# A minibinder for 5-carboxymethyl-2-hydroxymuconate Delta-isomerase

The target, a bacterial 5-carboxymethyl-2-hydroxymuconate Delta-isomerase: MPHFILHCSTDILEIHSIDTINQAVSMMAGDSGLFEIADIKVRVDSYDKYLVGHEKVPFIHVFSHIMQGRTVSQRQNLSQTIVRGLATMFPKVSNIAMNIYEFEKSTYCNTKMLEHEVF

The starting design, an 80-residue minibinder: NDDHLSPGERERRREMRAINLEIHGAFLETRPGLLRHLAELREEQRRRGSEEVAAAIAEAQRKLALINRLIEIIEAMLAQ

Predicted structure:
């Protein structure tokens, strides 16, 4: 159920391919121990037209969505690990950040949940 | 052993191996720069230590530990 959606300027993709970025983010999320590996979903959106403040400088932002119930420390470690890894892969990019949204457990649904509730 | 896999499964496995080889190379290429940076920071700390240089050393060490762990993971995947 966790999603890691990397948004970046297109010049980022000249340094590492989408496949490499997706695999790296997936490996770092998996290394956290917070998720089933098969449940981790990653993808990249890139932008030709954007601003950072008043300039067109390289950026990376990871929007992530995970199920509620992890502690603040677990979430903090997750974002620090992923940002640290991206900073290592992109040493000339200063604008790298991540935030974590939480799914509300009582409103989340997937097809496996429906299969168990069907007679 | 690939004998039990369908043609589609074999192709997907080859694609993932190619991606894993690419990222393995990218991780390995990152490491020399980190080691050089760490050595430079340690020399600066010996000459004129500061809290800022000490924090930079700690962050460089964390980056190195992370990339080394990721290399271990990818090498285990490639050994399968």
């Amino acid at each position: 159920m966790p999603h890691f959606i990397l948004h970046c300027s297109t010049d980022i993709l000249e340094i590492h391919s989408i496949d490499t970025i997706n695999q790296a983010v997936s490996m770092m999320a998996g290394d956290s121990g917070l998720f089933e590996i098969a449940d981790i979903k990653v993808r990249v959106d890139s932008y030709d037209k954007y601003l950072v403040g008043h300039e067109k400088v390289p950026f990376i932002h990871v929007f992530s969505h995970i199920m509620q119930g992890r502690t603040v420390s677990q979430r903090q470690n997750l974002s620090q690990t992923i940002v640290r890894g991206l900073a290592t892969m992109f040493p000339k990019v200063s604008n790298i950040a991540m935030n974590i949204y939480e799914f509300e457990k009582s409103t989340y649904c997937n097809t496996k949940m429906l299969e168990h509730e069907v007679f | 052993n690939d004998d039990h896999l369908s043609p589609g499964e074999r192709e997907r496995r080859r694609e993932m191996r190619a991606i894993n080889l690419e990222i393995h190379g990218a991780f390995l290429e990152t490491r020399p720069g980190l080691l050089r940076h760490l050595a430079e920071l340690r020399e600066e700390q010996r000459r004129r230590g500061s809290e800022e240089v000490a924090a930079a050393i700690a962050e460089a060490q964390r980056k190195l530990a992370l990339i080394n762990r990721l290399i271990e993971i990818i090498e285990a995947m490639l050994a399968q």

The site was largely helical. Target Ala24, Met27, Met28 and Met89 offered a nonpolar patch, accompanied by polar Thr20, Gln23 and Thr88 and charged Asp31 and Arg84. The binder met it with two helices, the first contributing residues between Ile19 and Thr30 and the second between Glu59 and Ile74. All structures and binding outcomes came from computer prediction, with nothing measured in the laboratory. Each design was made from, and compared with, the best one so far, called the working design.

Design 1. N20E/E22R/R62E/I74R came out far behind the starting design in the prediction. On the binder's first helix, Asn20 and Glu22 had hydrogen-bonded to target Gln23 and Thr20, respectively. On the second, Arg62 had lain against target Arg84, and Ile74 against target Met27. The variant could not be placed reliably on the target. A charge beside the methionine may have been costly, as may the altered hydrogen-bonding groups, but no single change could be blamed.

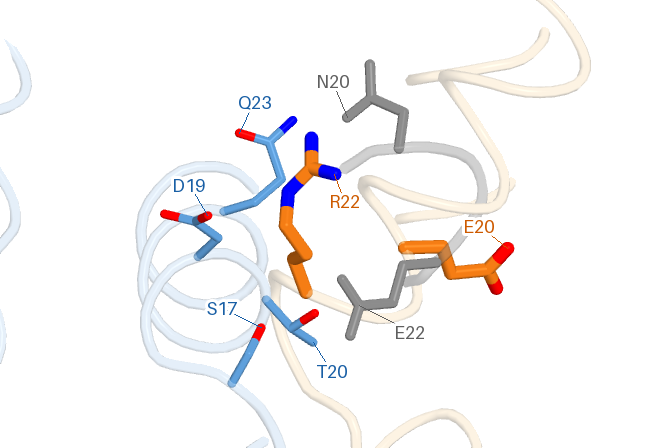
E22R and N20E, laid onto the earlier design's pose near target Ser17, Asp19, Thr20 and Gln23, with old side chains gray, new ones orange and target residues blue. Dashes in these pictures mark polar contacts in a single prediction; the discussion ignores those that don't recur across predictions.

Design 2. M16R/E22Q/R62M/K63R left predicted binding about the same and was not kept. Binder Gln22 lost the hydrogen bond to target Thr20, Arg16 gave up a marginal contact with target Gln23, and Ile23 no longer met target Ala24. Binder Met62 touched target Arg84 without bringing a like charge, while Arg63 reached both target Arg84 and Thr88. Gains and losses may have cancelled, or each may have been small.

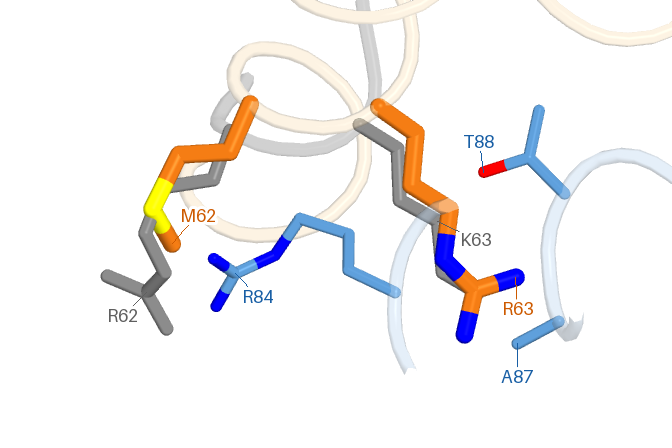
K63R and R62M beside target Arg84, Ala87 and Thr88.

Design 3. With E59Y, predicted binding was far weaker. Glu59, on the binder's second helix, had formed a salt bridge with target Arg84, and the tyrosine variant had no dependable binding arrangement. This suggested that the charge pair was an important anchor, although the bulk of the new ring could also have interfered.

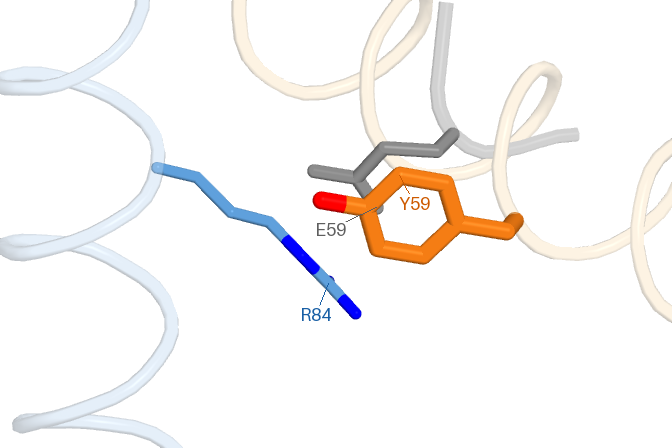
E59Y beside target Arg84.

Design 4. M77V underperformed in silico. Met77, on the binder's second helix, had only grazed target Gln23 and Met27, and valine made no persistent contact. The long, flexible methionine may have covered the edge of the patch in a way that a short, branched side chain could not. Valine's lower preference for helices may also have counted.

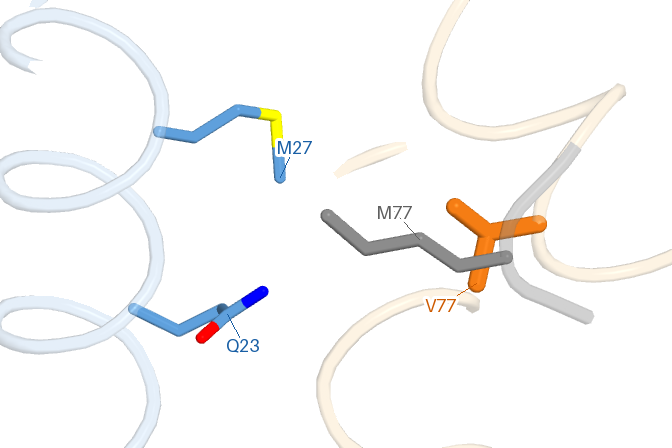
M77V near target Gln23 and Met27.

Design 5. E22S/I23N/A26T/K63Y was predicted to bind far more weakly, so the starting sequence remained the working design. Binder Ile23 had rested on target Thr20, Gln23 and Ala24, next to the hydrogen bond from Glu22 to target Thr20. Binder Ala26 had brushed target His16, and Lys63 had leaned on target Arg84. No reliable complex emerged. Putting polar asparagine at a packing position was one plausible cause, inseparable from the other changes.

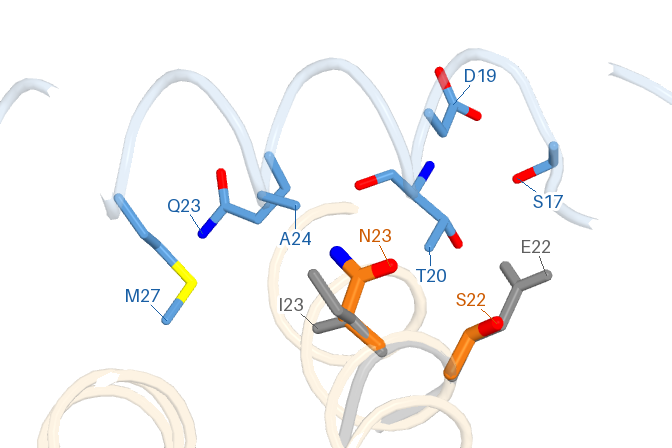
I23N and E22S, laid onto the earlier design's pose near target Ser17, Thr20, Gln23 and Ala24.

Design 6. I73K came out ahead in the prediction and became the working design. On the binder's second helix, Ile73 had pressed against target Met27 and Asp31, whereas lysine only skimmed these and target Gly30. A positive side chain probably suited the acidic neighborhood better, although no salt bridge from it appeared in this model. Elsewhere, binder Met16 and Ile19 gained packing on target Gln23 and Thr20, respectively, and Glu22 gained a hydrogen bond to target His16. Binder Arg69 lost its packing on target Asp31.

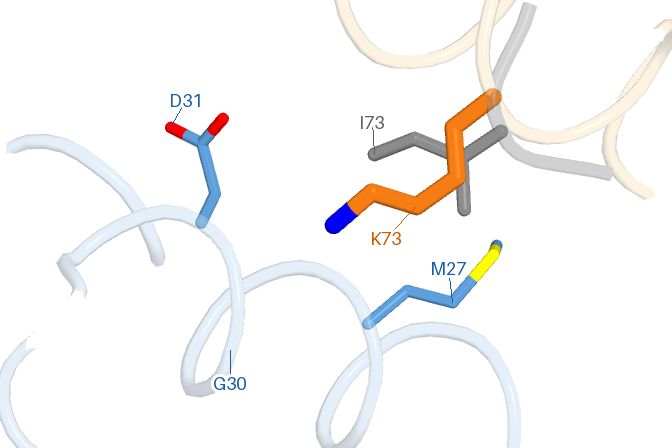
I73K beside target Met27, Gly30 and Asp31.

Design 7. R62I finished about level in the prediction and was set aside. Isoleucine kept the contact with target Arg84 while removing the nearby like charge. Binder Ala26 and Phe27 gained contacts with target Met89 and Gly85, respectively, and Lys63 lost one with target Thr88. The apparent repulsion between the arginines seemed to cost little.

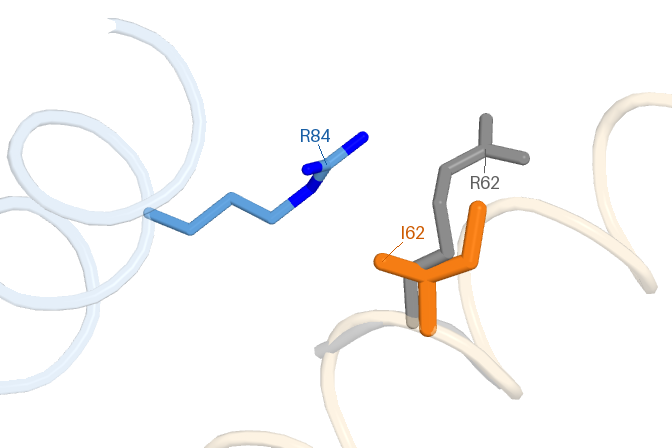
R62I beside target Arg84.

Design 8. I74V was predicted to bind more tightly and joined I73K in the working design. Valine, smaller by a methylene group, still lay against target Met27. On the binder's other helix, Phe27 gained packing on target Ala24 and Met27, and Glu22 exchanged its hydrogen bond to target His16 for one to Ser17. The contacts recently gained by binder Met16 and Ile19 were lost. Less bulk at position 74 may have let the aromatic ring settle onto the nonpolar patch.

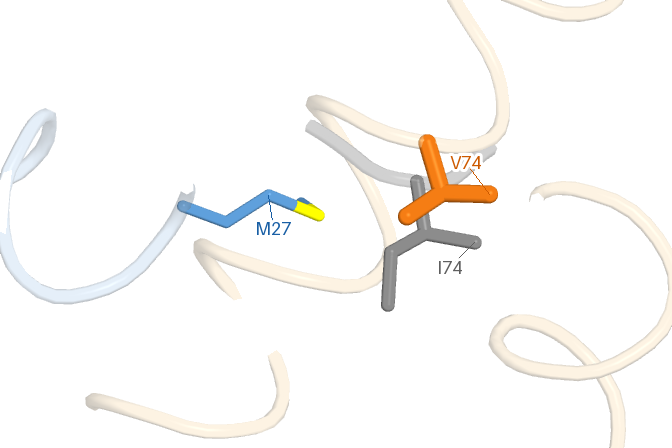
I74V beside target Met27.

Design 9. K63Q came out behind in the prediction and was dropped. Both lysine and glutamine at this second-helix position lay against target Arg84, so the contacts did not explain the loss.

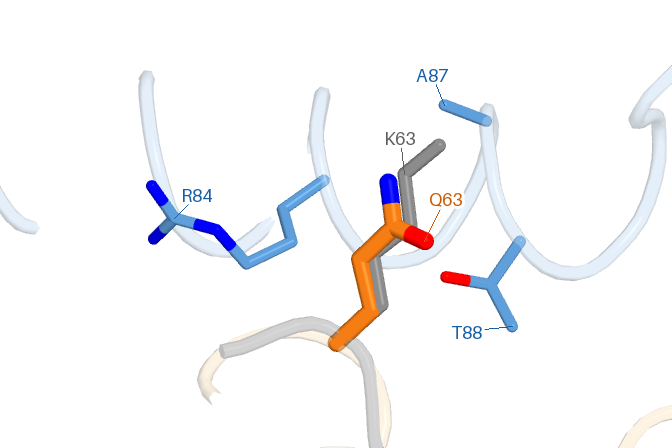
K63Q near target Arg84, Ala87 and Thr88.

Design 10. Predicted binding was weaker with K73V. In the working design, binder Lys73 by now formed a salt bridge with target Asp31, and valine traded this for nonpolar contact with target Met27. Binder Arg69 regained packing on target Asp31, while Met77 lost it on target Met27. Since lysine had also outperformed isoleucine, this position appeared to favor a complementary charge over a branched hydrocarbon. Lys73 stayed.

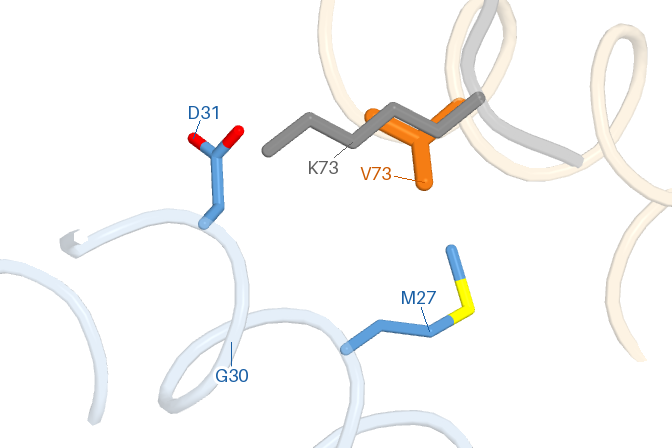
K73V beside target Met27, Gly30 and Asp31.

Design 11. V74L underperformed the working design in silico. Leucine still met target Met27, but the shifts seen in design 8 were reversed. Binder Phe27 lost its packing on target Ala24 and Met27, Glu22 returned from target Ser17 to His16, and binder Met16 and Ile19 recovered their contacts. The similar behavior of leucine and isoleucine pointed to size as the deciding property, and Val74 was retained.

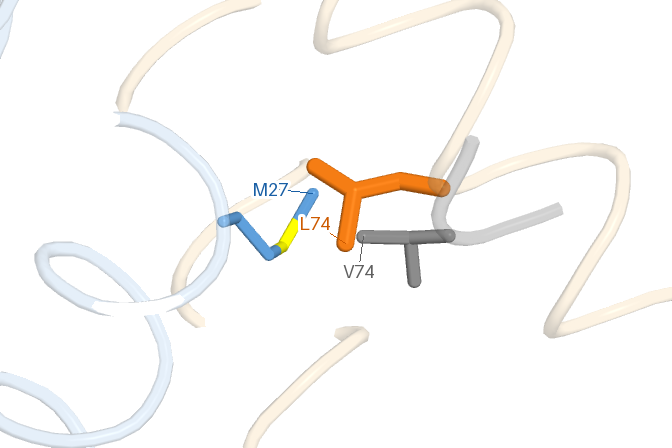
V74L beside target Met27.

Design 12. E72A made no appreciable difference to predicted binding and was not adopted. Although next to Lys73 on the binder's second helix, position 72 had no lasting contact with the target as either glutamate or alanine.

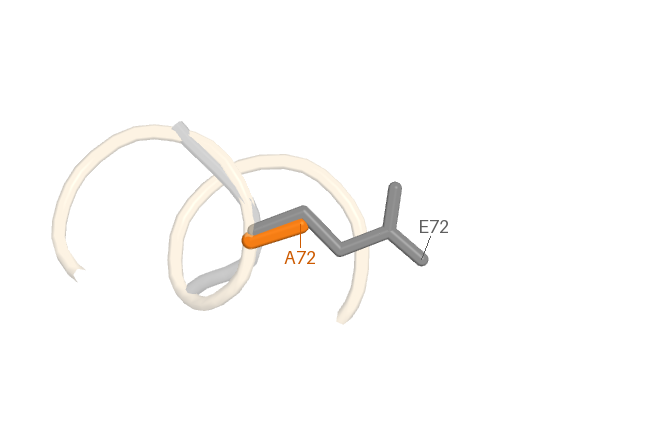
E72A, with no target residue close enough to be drawn.

Design 13. K63R performed on a par with the working design in silico, and lysine stayed. Arginine preserved the positive charge and the contact with target Arg84, while binder Met77 lost packing on target Met27. In this setting the two long, basic side chains seemed interchangeable.

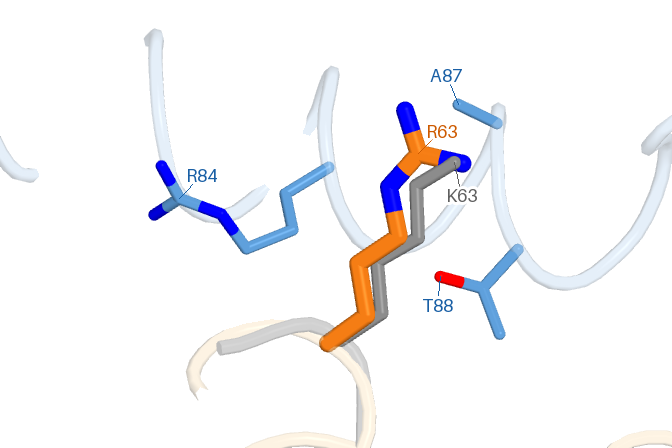
K63R near target Arg84, Ala87 and Thr88.

Design 14. Predicted binding was essentially unchanged by D3H, which was not kept. The position lay in a binder loop, where neither aspartate nor histidine engaged the target consistently.

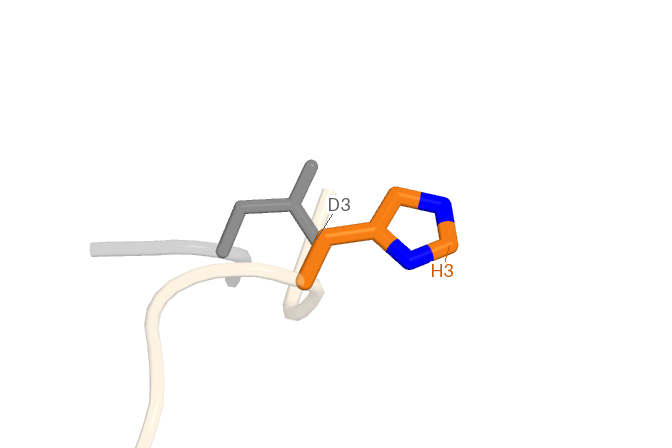
D3H, with no target residue near enough to be shown.

Design 15. R62K was predicted to bind about as tightly as the working design and did not replace it. Lysine, like arginine, lay against target Arg84 and held a positive charge close to it. Together with R62I, this suggested that position 62 could supply its packing with or without a positive charge.

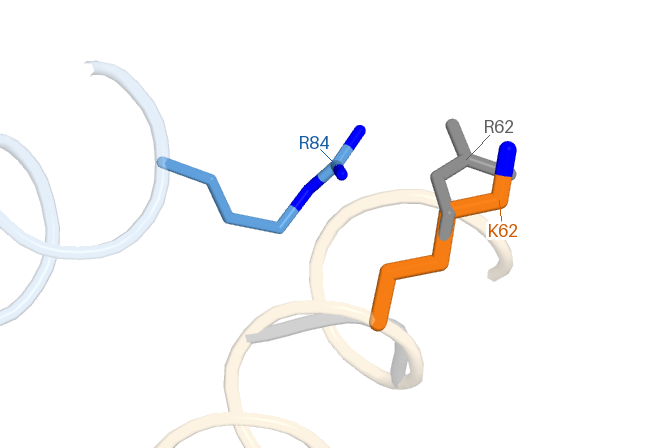
R62K beside target Arg84.

Design 16. I23A/L28V/K63Q/E72A outperformed the working design in silico, and all four changes were carried forward. Binder Ile23 had touched target Thr20, Gln23 and Ala24, of which alanine kept only Gln23. Binder Gln63 still lay against target Arg84, positions 28 and 72 made no stable target contact before or after, and Met77 lost packing on target Met27. Alone, K63Q had been unfavorable and E72A neutral, which pointed toward I23A, L28V or an effect of the combination. A small, helix-favoring alanine may have eased the fit of the first helix, but no design isolated it.

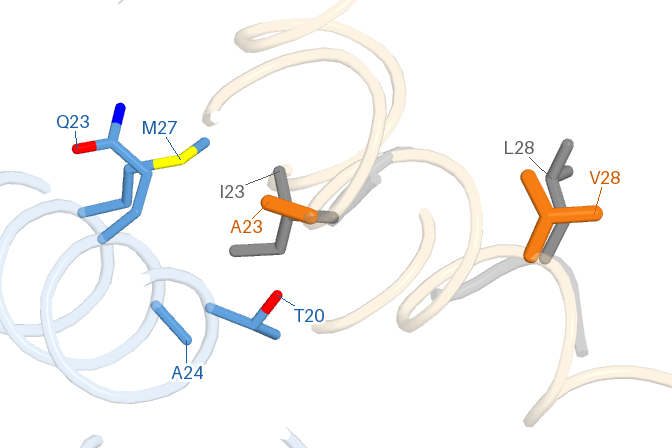
I23A and L28V, shown with target Thr20, Gln23, Ala24 and Met27.

Design 17. E29S came out about even with the new working design in the prediction and was left out. Glu29, on the binder's first helix, had made only glancing contact with target His16, and serine made none that persisted. That peripheral contact apparently contributed little.

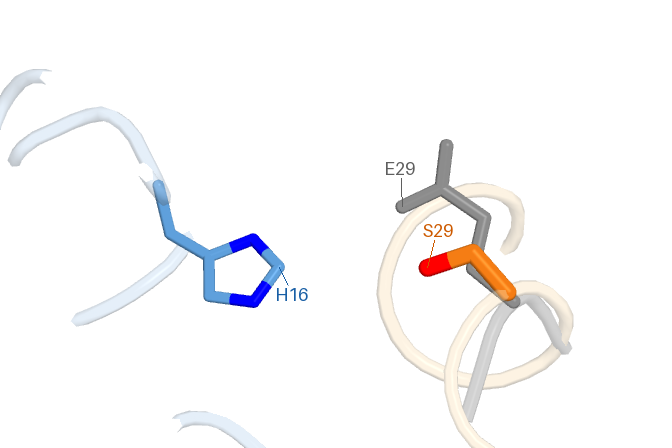
E29S near target His16.

Design 18. I67R fell far behind in the prediction. Ile67, on the binder's second helix, had rested on target Thr88. Arginine kept that contact and added a hydrogen bond to the backbone of target Gly85, but binder Phe27 lost its packing on target Met89. The new bond probably could not repay the cost of drawing a large, charged group out of water and disturbing the nonpolar packing.

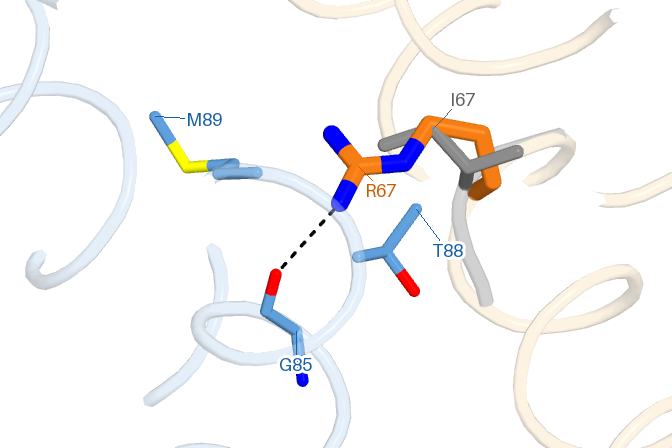
I67R beside target Gly85, Thr88 and Met89.

The best overall was design 16, which differed from the start by I23A/L28V/K63Q/E72A/I73K/I74V. It was predicted to bind far more tightly than the starting design, with a confidently modelled interface.

Its sequence: NDDHLSPGERERRREMRAINLEAHGAFVETRPGLLRHLAELREEQRRRGSEEVAAAIAEAQRQLALINRLIAKVEAMLAQ

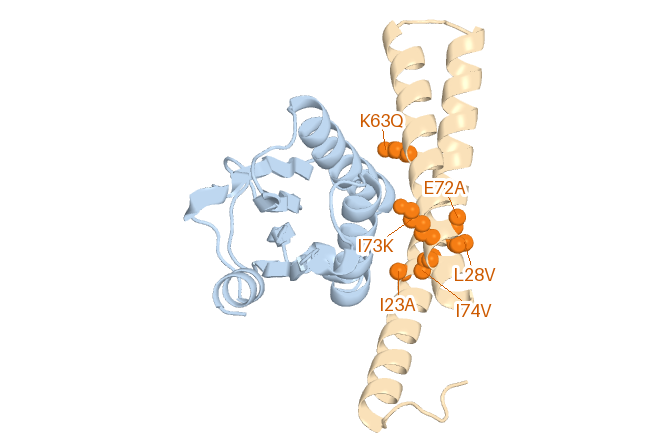
The whole final complex, with the target pale blue, the binder pale orange and the side chains that differ from the start as orange spheres.

Against this target, the predictions favored a closely fitted nonpolar center. Binder Phe27 covered target Ala24, Met27 and Met89, Leu70 met target Met27 and Met28, and Leu66 met target Thr81 and Arg84, although none of these binder residues was varied. Position 67 did far better with isoleucine than arginine against target Thr88, and position 74 did better with valine than isoleucine or leucine against target Met27. Alanine at binder position 23 was favored only as part of a combination.

Around that center, the predictions favored complementary charges: binder Glu59 opposite target Arg84, and Lys73, alongside Arg69, opposite target Asp31. The best design also kept hydrogen bonds from Asn20 to target Gln23 and from Glu22 to target Ser17 and Thr20. Binder positions 3, 29, 62 and 72 tolerated the single changes tried. The predictions argued against replacing the salt-bridging residues at 59 and 73 with uncharged ones, shortening Met77 to valine, making K63Q alone, and bringing extra bulk or charge into the nonpolar center, even for the gain of a hydrogen bond.